User: The target is a bacterial very short patch repair endonuclease, and the binder is a 91-residue minibinder.

Target sequence: MAKIKQKNTEPEIIVRHFLYSKGFRYRINLKSLPGSPDIVLPKYKTVIFVHGCFWHGHTCKAGHLPTSNLDYWKLKIEKNIERDRKKNEELEMQGWNVIVVWQCEVKTLKNRHQRLFTLVLEIMNNKMKTL

Starting binder: DDDDDSDAQKSLRKFESKAIKLLMKFIKEVKASGASNPESKAQLKAKLFEQLMQVMAEIADEIDDPEEKAAFKEQADKVIDEVRKLFKPSN

Predicted starting complex, target first:
Amino acid sequence: MAKIKQKNTEPEIIVRHFLYSKGFRYRINLKSLPGSPDIVLPKYKTVIFVHGCFWHGHTCKAGHLPTSNLDYWKLKIEKNIERDRKKNEELEMQGWNVIVVWQCEVKTLKNRHQRLFTLVLEIMNNKMKTL
Amino acid sequence: DDDDDSDAQKSLRKFESKAIKLLMKFIKEVKASGASNPESKAQLKAKLFEQLMQVMAEIADEIDDPEEKAAFKEQADKVIDEVRKLFKPSN
């Protein structure tokens, strides 16, 4: 059914290839962690979710709900948002830094470069706290 | 990697890539120095920012068009400010 989390989406591949090209080591889709984060960087105690804007309720234009059948979509997306929140809390209780990268942030080449740079800084910031 | 990118945009990506490498080098140097010493960490931080400024200047010199050079410098300054935020205490 459409609820199954897609793997190896284009945004995920963009993020993974960028991080690998910069020398980061990671594991993908680690099912032993809450939410099965798309990318796991144990050296940095960091997990990354690469979220589709519609399905995870981002505030951007791609996250806006359809006008038809609004009650159905509102309930479904709100349920996904709450699930995401709970999984993030579980990860944080285990000491993980949780980063979300939205599909819209890497969709265009203009936005992609800026977001990927700030993503690296978010990963590094967590490491800087332990130095 | 987009053919439509301006000289400033291409130069900014080059600067960002070099900034990431300098940050990784900084982390390694702090770990190697026995990094609980605040004075040694401050010296390595000063070295990092000196290197960032040097790389920015070198890349800017590669840009012939004054308008593109100014655009690059403005954006590179914002990158350096973002790096500075890594050294702020978090709540």

Where do they meet?

Reply: The site is mostly helical. The target presents a hydrophobic strip of Phe117, Val120, Leu121, Met124 and Met128, with His113 at one end, Leu131 at the other, and Lys22 and Phe24 alongside. The binder's first helix runs along this strip, its third helix covers one flank, and Lys41 in its second helix hydrogen-bonds to the backbone of target Leu131. Every structure and binding effect described here is predicted by computation, not measured.

User: What does Arg13→Trp/Glu16→Phe/Leu23→Met/Phe87→Tyr do to the binder?

Reply: The modelled interface deteriorates, so the starting design remains the running best. In the first helix, Trp13 keeps arginine's contact with target His113 and adds Phe18, Phe16 stays against target Phe117, and Met23 reaches target Leu121 as well as Met124. In the third helix, Tyr87 still meets target Met128, while Glu82 loses target Leu121. These contacts do not clearly explain the setback.

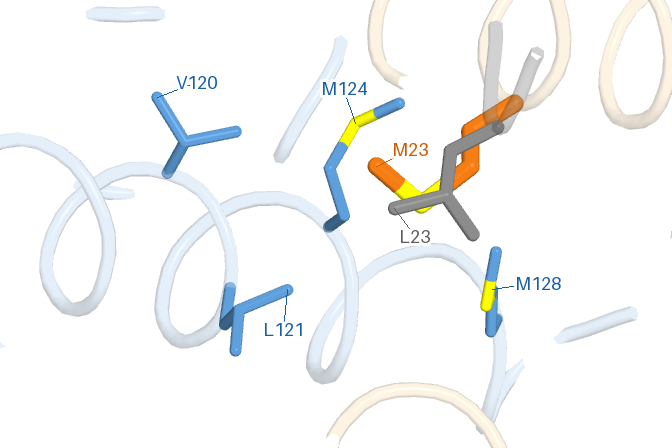
Leu23→Met near target Leu121 and Met124, with the old side chain gray, the new one orange and target residues blue. Throughout, dashed lines are the polar contacts of just the one model drawn; the text follows the consensus of the predictions, so the two can differ.

User: And Glu16→Tyr/Met24→Leu/Phe26→Tyr/Phe87→Trp?

Reply: This variant is predicted to impair binding and is dropped. Binder Met24 lies against target Gly23, Phe24 and Met124, whereas the shorter, branched leucine reaches only Phe24. Tyr16 spreads from target Phe117 to His113 and Gln114, and Tyr26 and Trp87 stay on target Met128. Among other shifts, binder Ser17 loses its hydrogen bond to target Lys22. The losses along that edge may outweigh the gains, though no change is isolated.

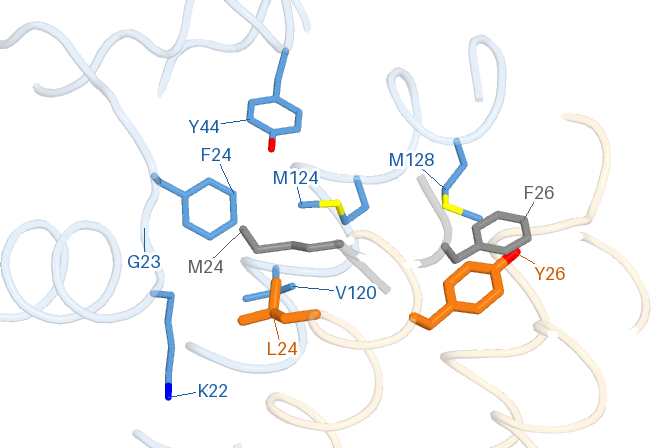
Met24→Leu and Phe26→Tyr with target Gly23, Phe24, Met124 and Met128.

User: What about Arg13→Lys/Ile20→Val/Leu23→Phe/Val83→Leu?

Reply: The modelled interface deteriorates sharply. The binder can no longer be placed reliably, so there are no new contacts to read. In the running best, Ile20 sits among target Lys22, Phe117 and Val120, Arg13 meets target His113, Leu23 meets target Met124, and Val83 has no consistent partner. Shrinking one central side chain while enlarging others may spoil the fit.

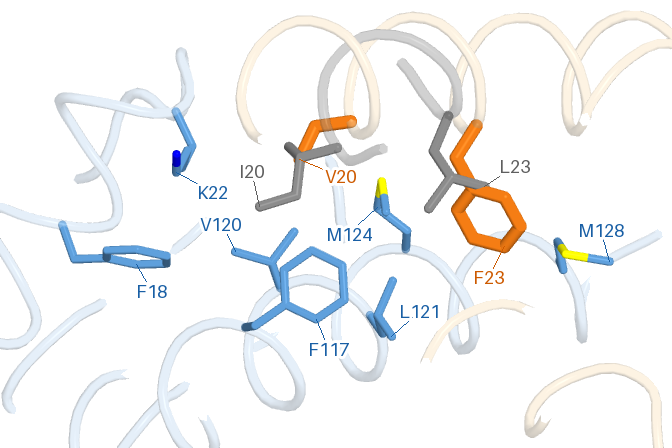
Ile20→Val and Leu23→Phe with target Lys22, Phe117, Val120 and Met124.

User: How does Asp1→Asn/Ile20→Val/Val83→Ala/Leu86→Phe fare?

Reply: It is predicted to impair binding severely, again leaving the binder's placement uncertain. Before the changes, Asp1 only grazes target Leu109, while Leu86 rests on target Leu121 and Asn125. Ile20→Val is shared with the previous variant, which suggests that isoleucine's extra carbon fills useful space. Both variants also alter position 83, however, so the cause stays open.

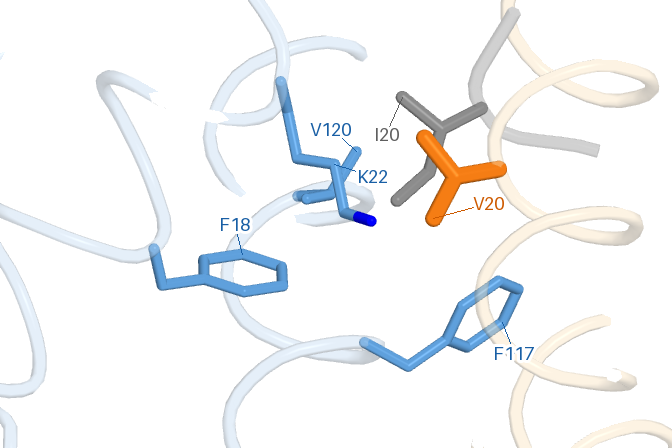
Ile20→Val among target Phe18, Lys22, Phe117 and Val120.

User: What happens with Asp2→Pro/Phe26→Leu?

Reply: The modelled interface deteriorates. In the binder's N-terminal loop, proline brushes target Leu109 just as aspartate does. Leu26 keeps the contact with target Met128, and binder Glu82 loses target Leu121. Aromatic rings often pair well with methionine sulfur, so leucine may be a poorer partner, but the proline could also contribute.

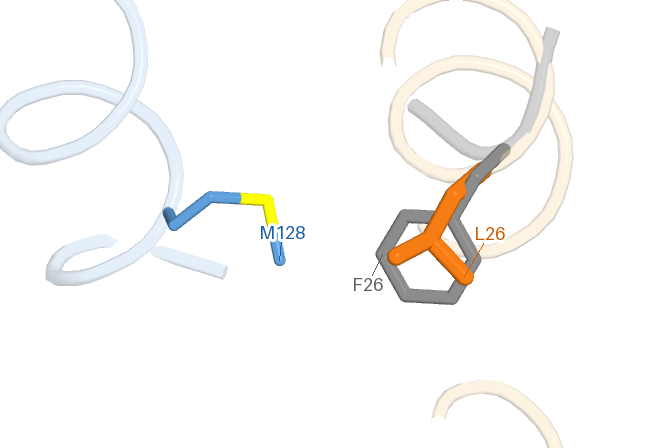
Phe26→Leu beside target Met128.

User: And Ser17→Val by itself?

Reply: This change is predicted to impair binding greatly, and the starting design stays. Ser17, in the first helix, hydrogen-bonds to target Lys22. Valine has no hydroxyl and makes only glancing contact with that lysine. The likely cost is putting a branched, nonpolar group where the lysine's charged tip had a polar partner.

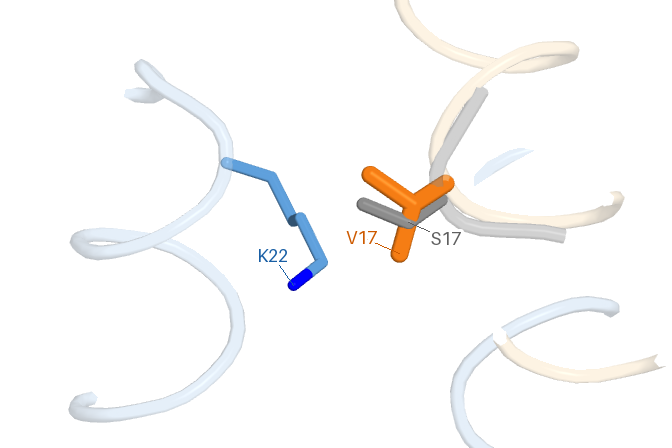
Ser17→Val beside target Lys22.

User: What does Arg13→Val/Met24→Phe give?

Reply: The modelled interface improves, and this variant becomes the running best. Val13 retains the contact with target His113. The binder's new Phe24 gives up target Gly23 but lies against target Phe24 and Met124, suitable neighbours for a ring. Binder Leu12 now meets target His113, Glu16 hydrogen-bonds to that histidine, and Ala19 reaches target Phe117. The first helix seems to settle more closely, though either change could be responsible. Binder Glu82 loses target Leu121 here too, so that contact appears dispensable.

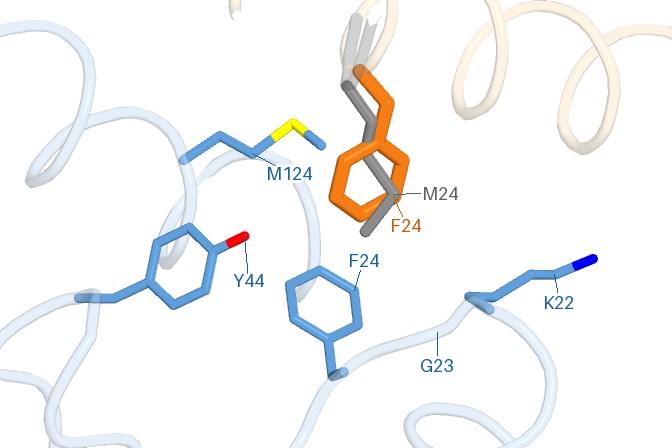
Binder Met24→Phe with target Gly23, Phe24 and Met124.

User: From there, what about Glu16→Asp/Phe87→Leu?

Reply: The modelled interface deteriorates badly, and neither change is kept. No dependable arrangement of the complex emerges. Glu16 lies against target His113 and Phe117, and aspartate, with the same charge but a shorter reach, may miss the hydrogen bond to the histidine. Leu87 also removes a ring from beside target Met128. Either loss could matter.

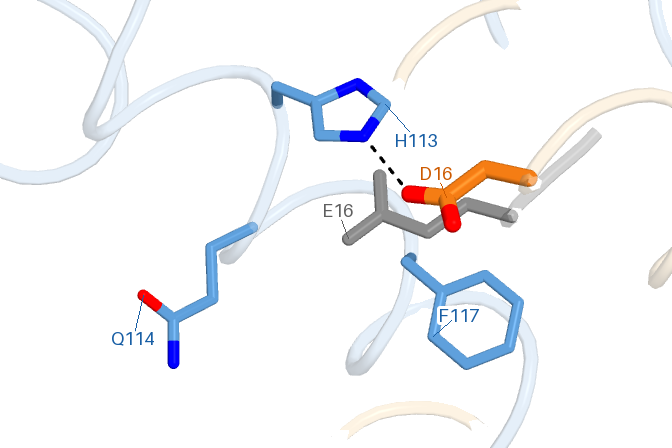
Glu16→Asp with target His113, Gln114 and Phe117.

User: How about Val79→Asn?

Reply: It is predicted to improve binding and joins the running best. In the third helix, asparagine preserves valine's contact with target Phe117 and adds a hydrogen bond to target Gln114. Binder Gln75 also bonds to that glutamine, and Val83 comes to rest on target Leu121. An amide plausibly suits this border between hydrophobic and polar surface, helping the helix seat itself.

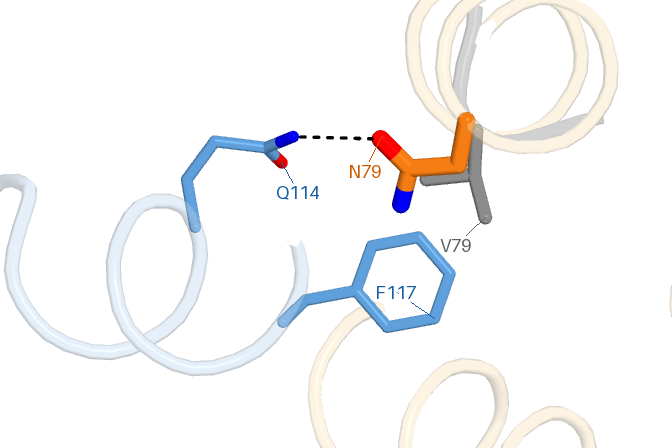
Val79→Asn with target Gln114 and Phe117.

User: And Asp2→Pro/Phe24→His?

Reply: Predicted binding is essentially unchanged, so the running best stands. Position 2 has no lasting target contact with either residue. His24 keeps a ring against target Phe24 and Met124 and adds a hydrogen bond to the backbone of target Lys22. That bond may just repay the cost of taking a more polar ring out of water.

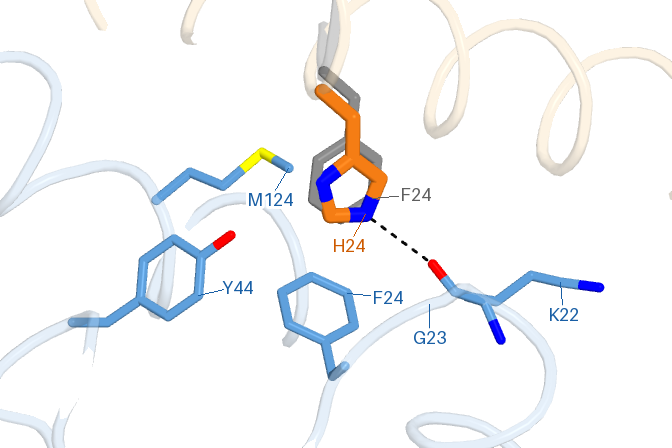
Binder Phe24→His with target Lys22, Phe24 and Met124.

User: What is the effect of Ile27→Met?

Reply: The modelled interface holds about level, and isoleucine stays. From the first helix, Ile27 touches target Met124, Lys127, Met128 and Leu131. Methionine keeps all but Lys127, which suggests that covering the hydrophobic residues is what matters here.

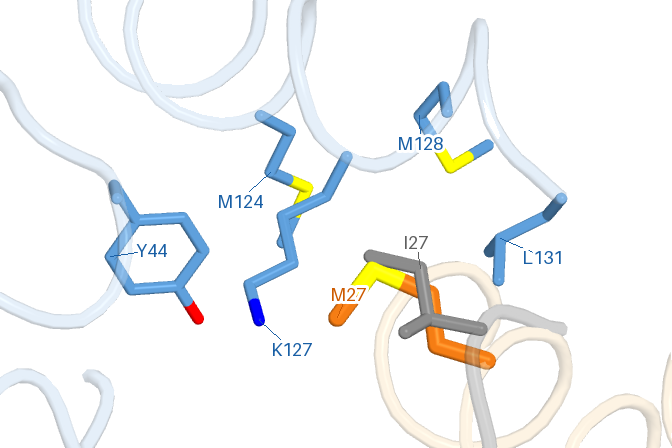
Ile27→Met with target Met124, Lys127, Met128 and Leu131.

User: And Val83→Thr?

Reply: This is predicted to impair binding severely, so valine is retained. Both side chains sit against target Leu121, and the contacts alone do not explain the difference. Threonine has nearly valine's shape but swaps a methyl for a hydroxyl, which is probably costly to bury against leucine.

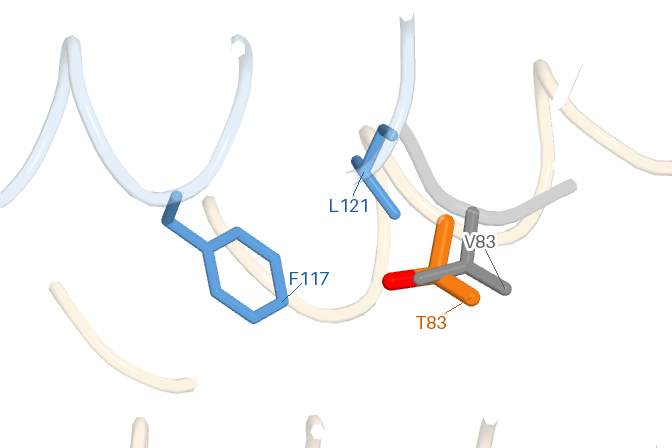
Val83→Thr with target Phe117 and Leu121.

User: What does Leu86→Ala do?

Reply: The modelled interface deteriorates, and the change is discarded. Leu86 spans target Leu121, Asn125 and Met128, while alanine reaches only Met128. Binder Val83 gains target Phe117, but Leu12 loses target His113 and Ile27 loses target Leu131. Leucine's bulk seems both to cover the strip and to support the binder's overall seating.

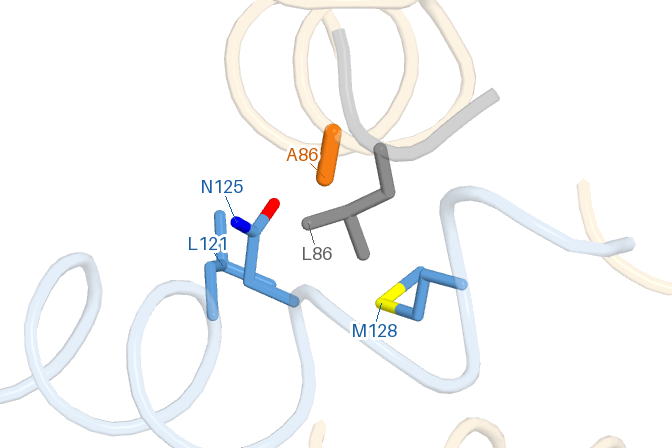
Leu86→Ala with target Leu121, Asn125 and Met128.

User: What about Asp5→Leu/Gln9→Asp/Phe24→His/Pro89→Ser?

Reply: Together they are predicted to improve binding, and all four enter the running best. In the N-terminal loop, Asp5 has no regular partner, whereas Leu5 lies against target Leu109 and Lys110. Asp9 skims target Lys110 and His113 as glutamine does, and position 89 remains without a stable contact. His24 again bonds to the backbone of target Lys22, while binder Gln75 and Asn79 lose their hydrogen bonds to target Gln114.

Since the earlier His24 variant is neutral, Leu5's hydrophobic contact is a plausible source of the gain. Asp9's negative charge near a lysine could help too, and neither is tested alone.

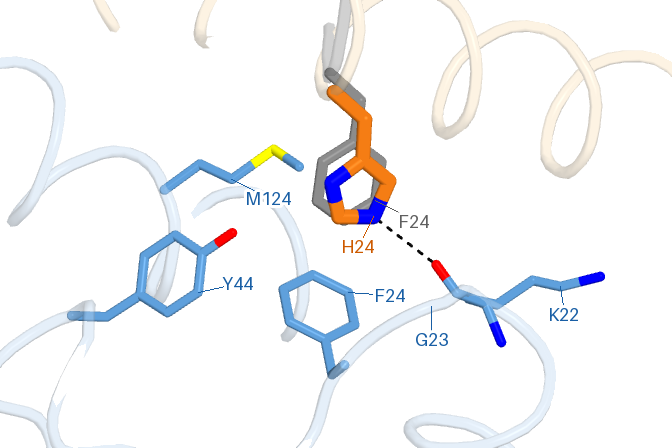
Binder Phe24→His near target Lys22, Gly23, Phe24 and Met124.

User: How does Asp3→Asn fare?

Reply: It leaves predicted binding about the same and is not adopted. Asp3 makes no persistent contact, and asparagine only brushes target Leu109. The charge at this loop position seems to matter little.

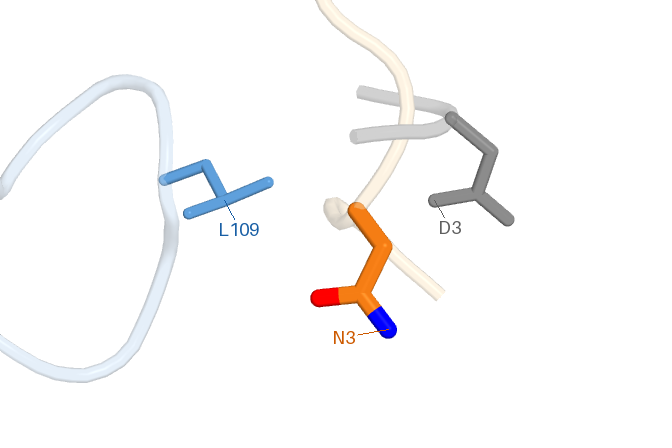
Asp3→Asn near target Leu109.

User: And Asp9→Asn/Leu23→Phe/Leu86→Ile/Ser90→Asp?

Reply: The modelled interface deteriorates, leaving the running best in place. Phe23 extends beyond leucine's partner, target Met124, to Phe117, Val120 and Leu121. However, Ile86 loses target Met128, and binder Leu5 comes away from target Leu109 and Lys110. Faint contacts from position 9 to target Lys110 and from position 90 to target Lys129 also vanish. A larger central side chain may disturb the fit elsewhere, though the four effects cannot be separated.

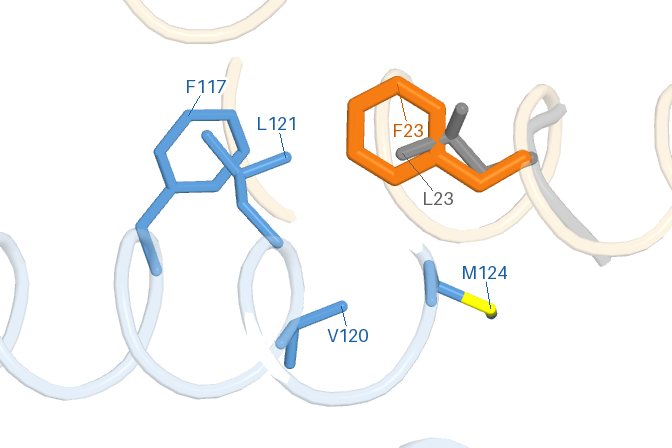
Leu23→Phe with target Phe117, Val120, Leu121 and Met124.

User: Which design is best overall?

Reply: It is the one carrying Asp5→Leu/Gln9→Asp/Arg13→Val/Met24→His/Val79→Asn/Pro89→Ser. Its interface is modelled with confidence, and it is predicted to bind far better than the start.

Final binder: DDDDLSDADKSLVKFESKAIKLLHKFIKEVKASGASNPESKAQLKAKLFEQLMQVMAEIADEIDDPEEKAAFKEQADKNIDEVRKLFKSSN

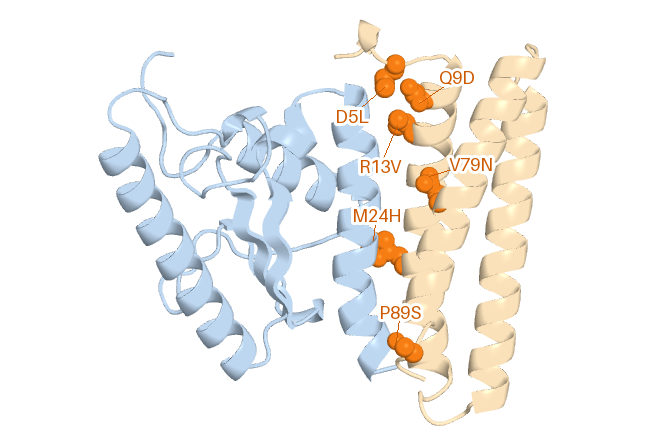
The whole final complex, with the target pale blue, the binder pale orange and side chains that differ from the start as orange spheres.

User: What does this target want from a binder?

Reply: The predictions favor closely fitted hydrophobic side chains along the target's strip from Phe117 to Met128. The binder's first helix supplies Ile20, Leu23, Phe26 and isoleucine or methionine at 27, and its third supplies Val83, Leu86 and Phe87. A phenylalanine or histidine ring at binder position 24 suits target Phe24 and Met124.

Around that core, they favor polar residues: Ser17 for target Lys22, Glu16 for target His113, and Asn79 beside target Phe117, although its bond to Gln114 does not persist. Val13 against target His113 and Leu5 against target Leu109 and Lys110 are favored as parts of combined changes.

The clearest things to avoid, each shown by a single change, are replacing the hydroxyl at 17 with a nonpolar group, adding a hydroxyl at 83, and trimming 86 to alanine. Combined changes also caution against valine at 20, aspartate or aromatics at 16, and replacing Leu23, Phe26 or Phe87. A side chain that touches more of this target does not necessarily improve predicted binding, so each change is best judged by the fit of the whole interface.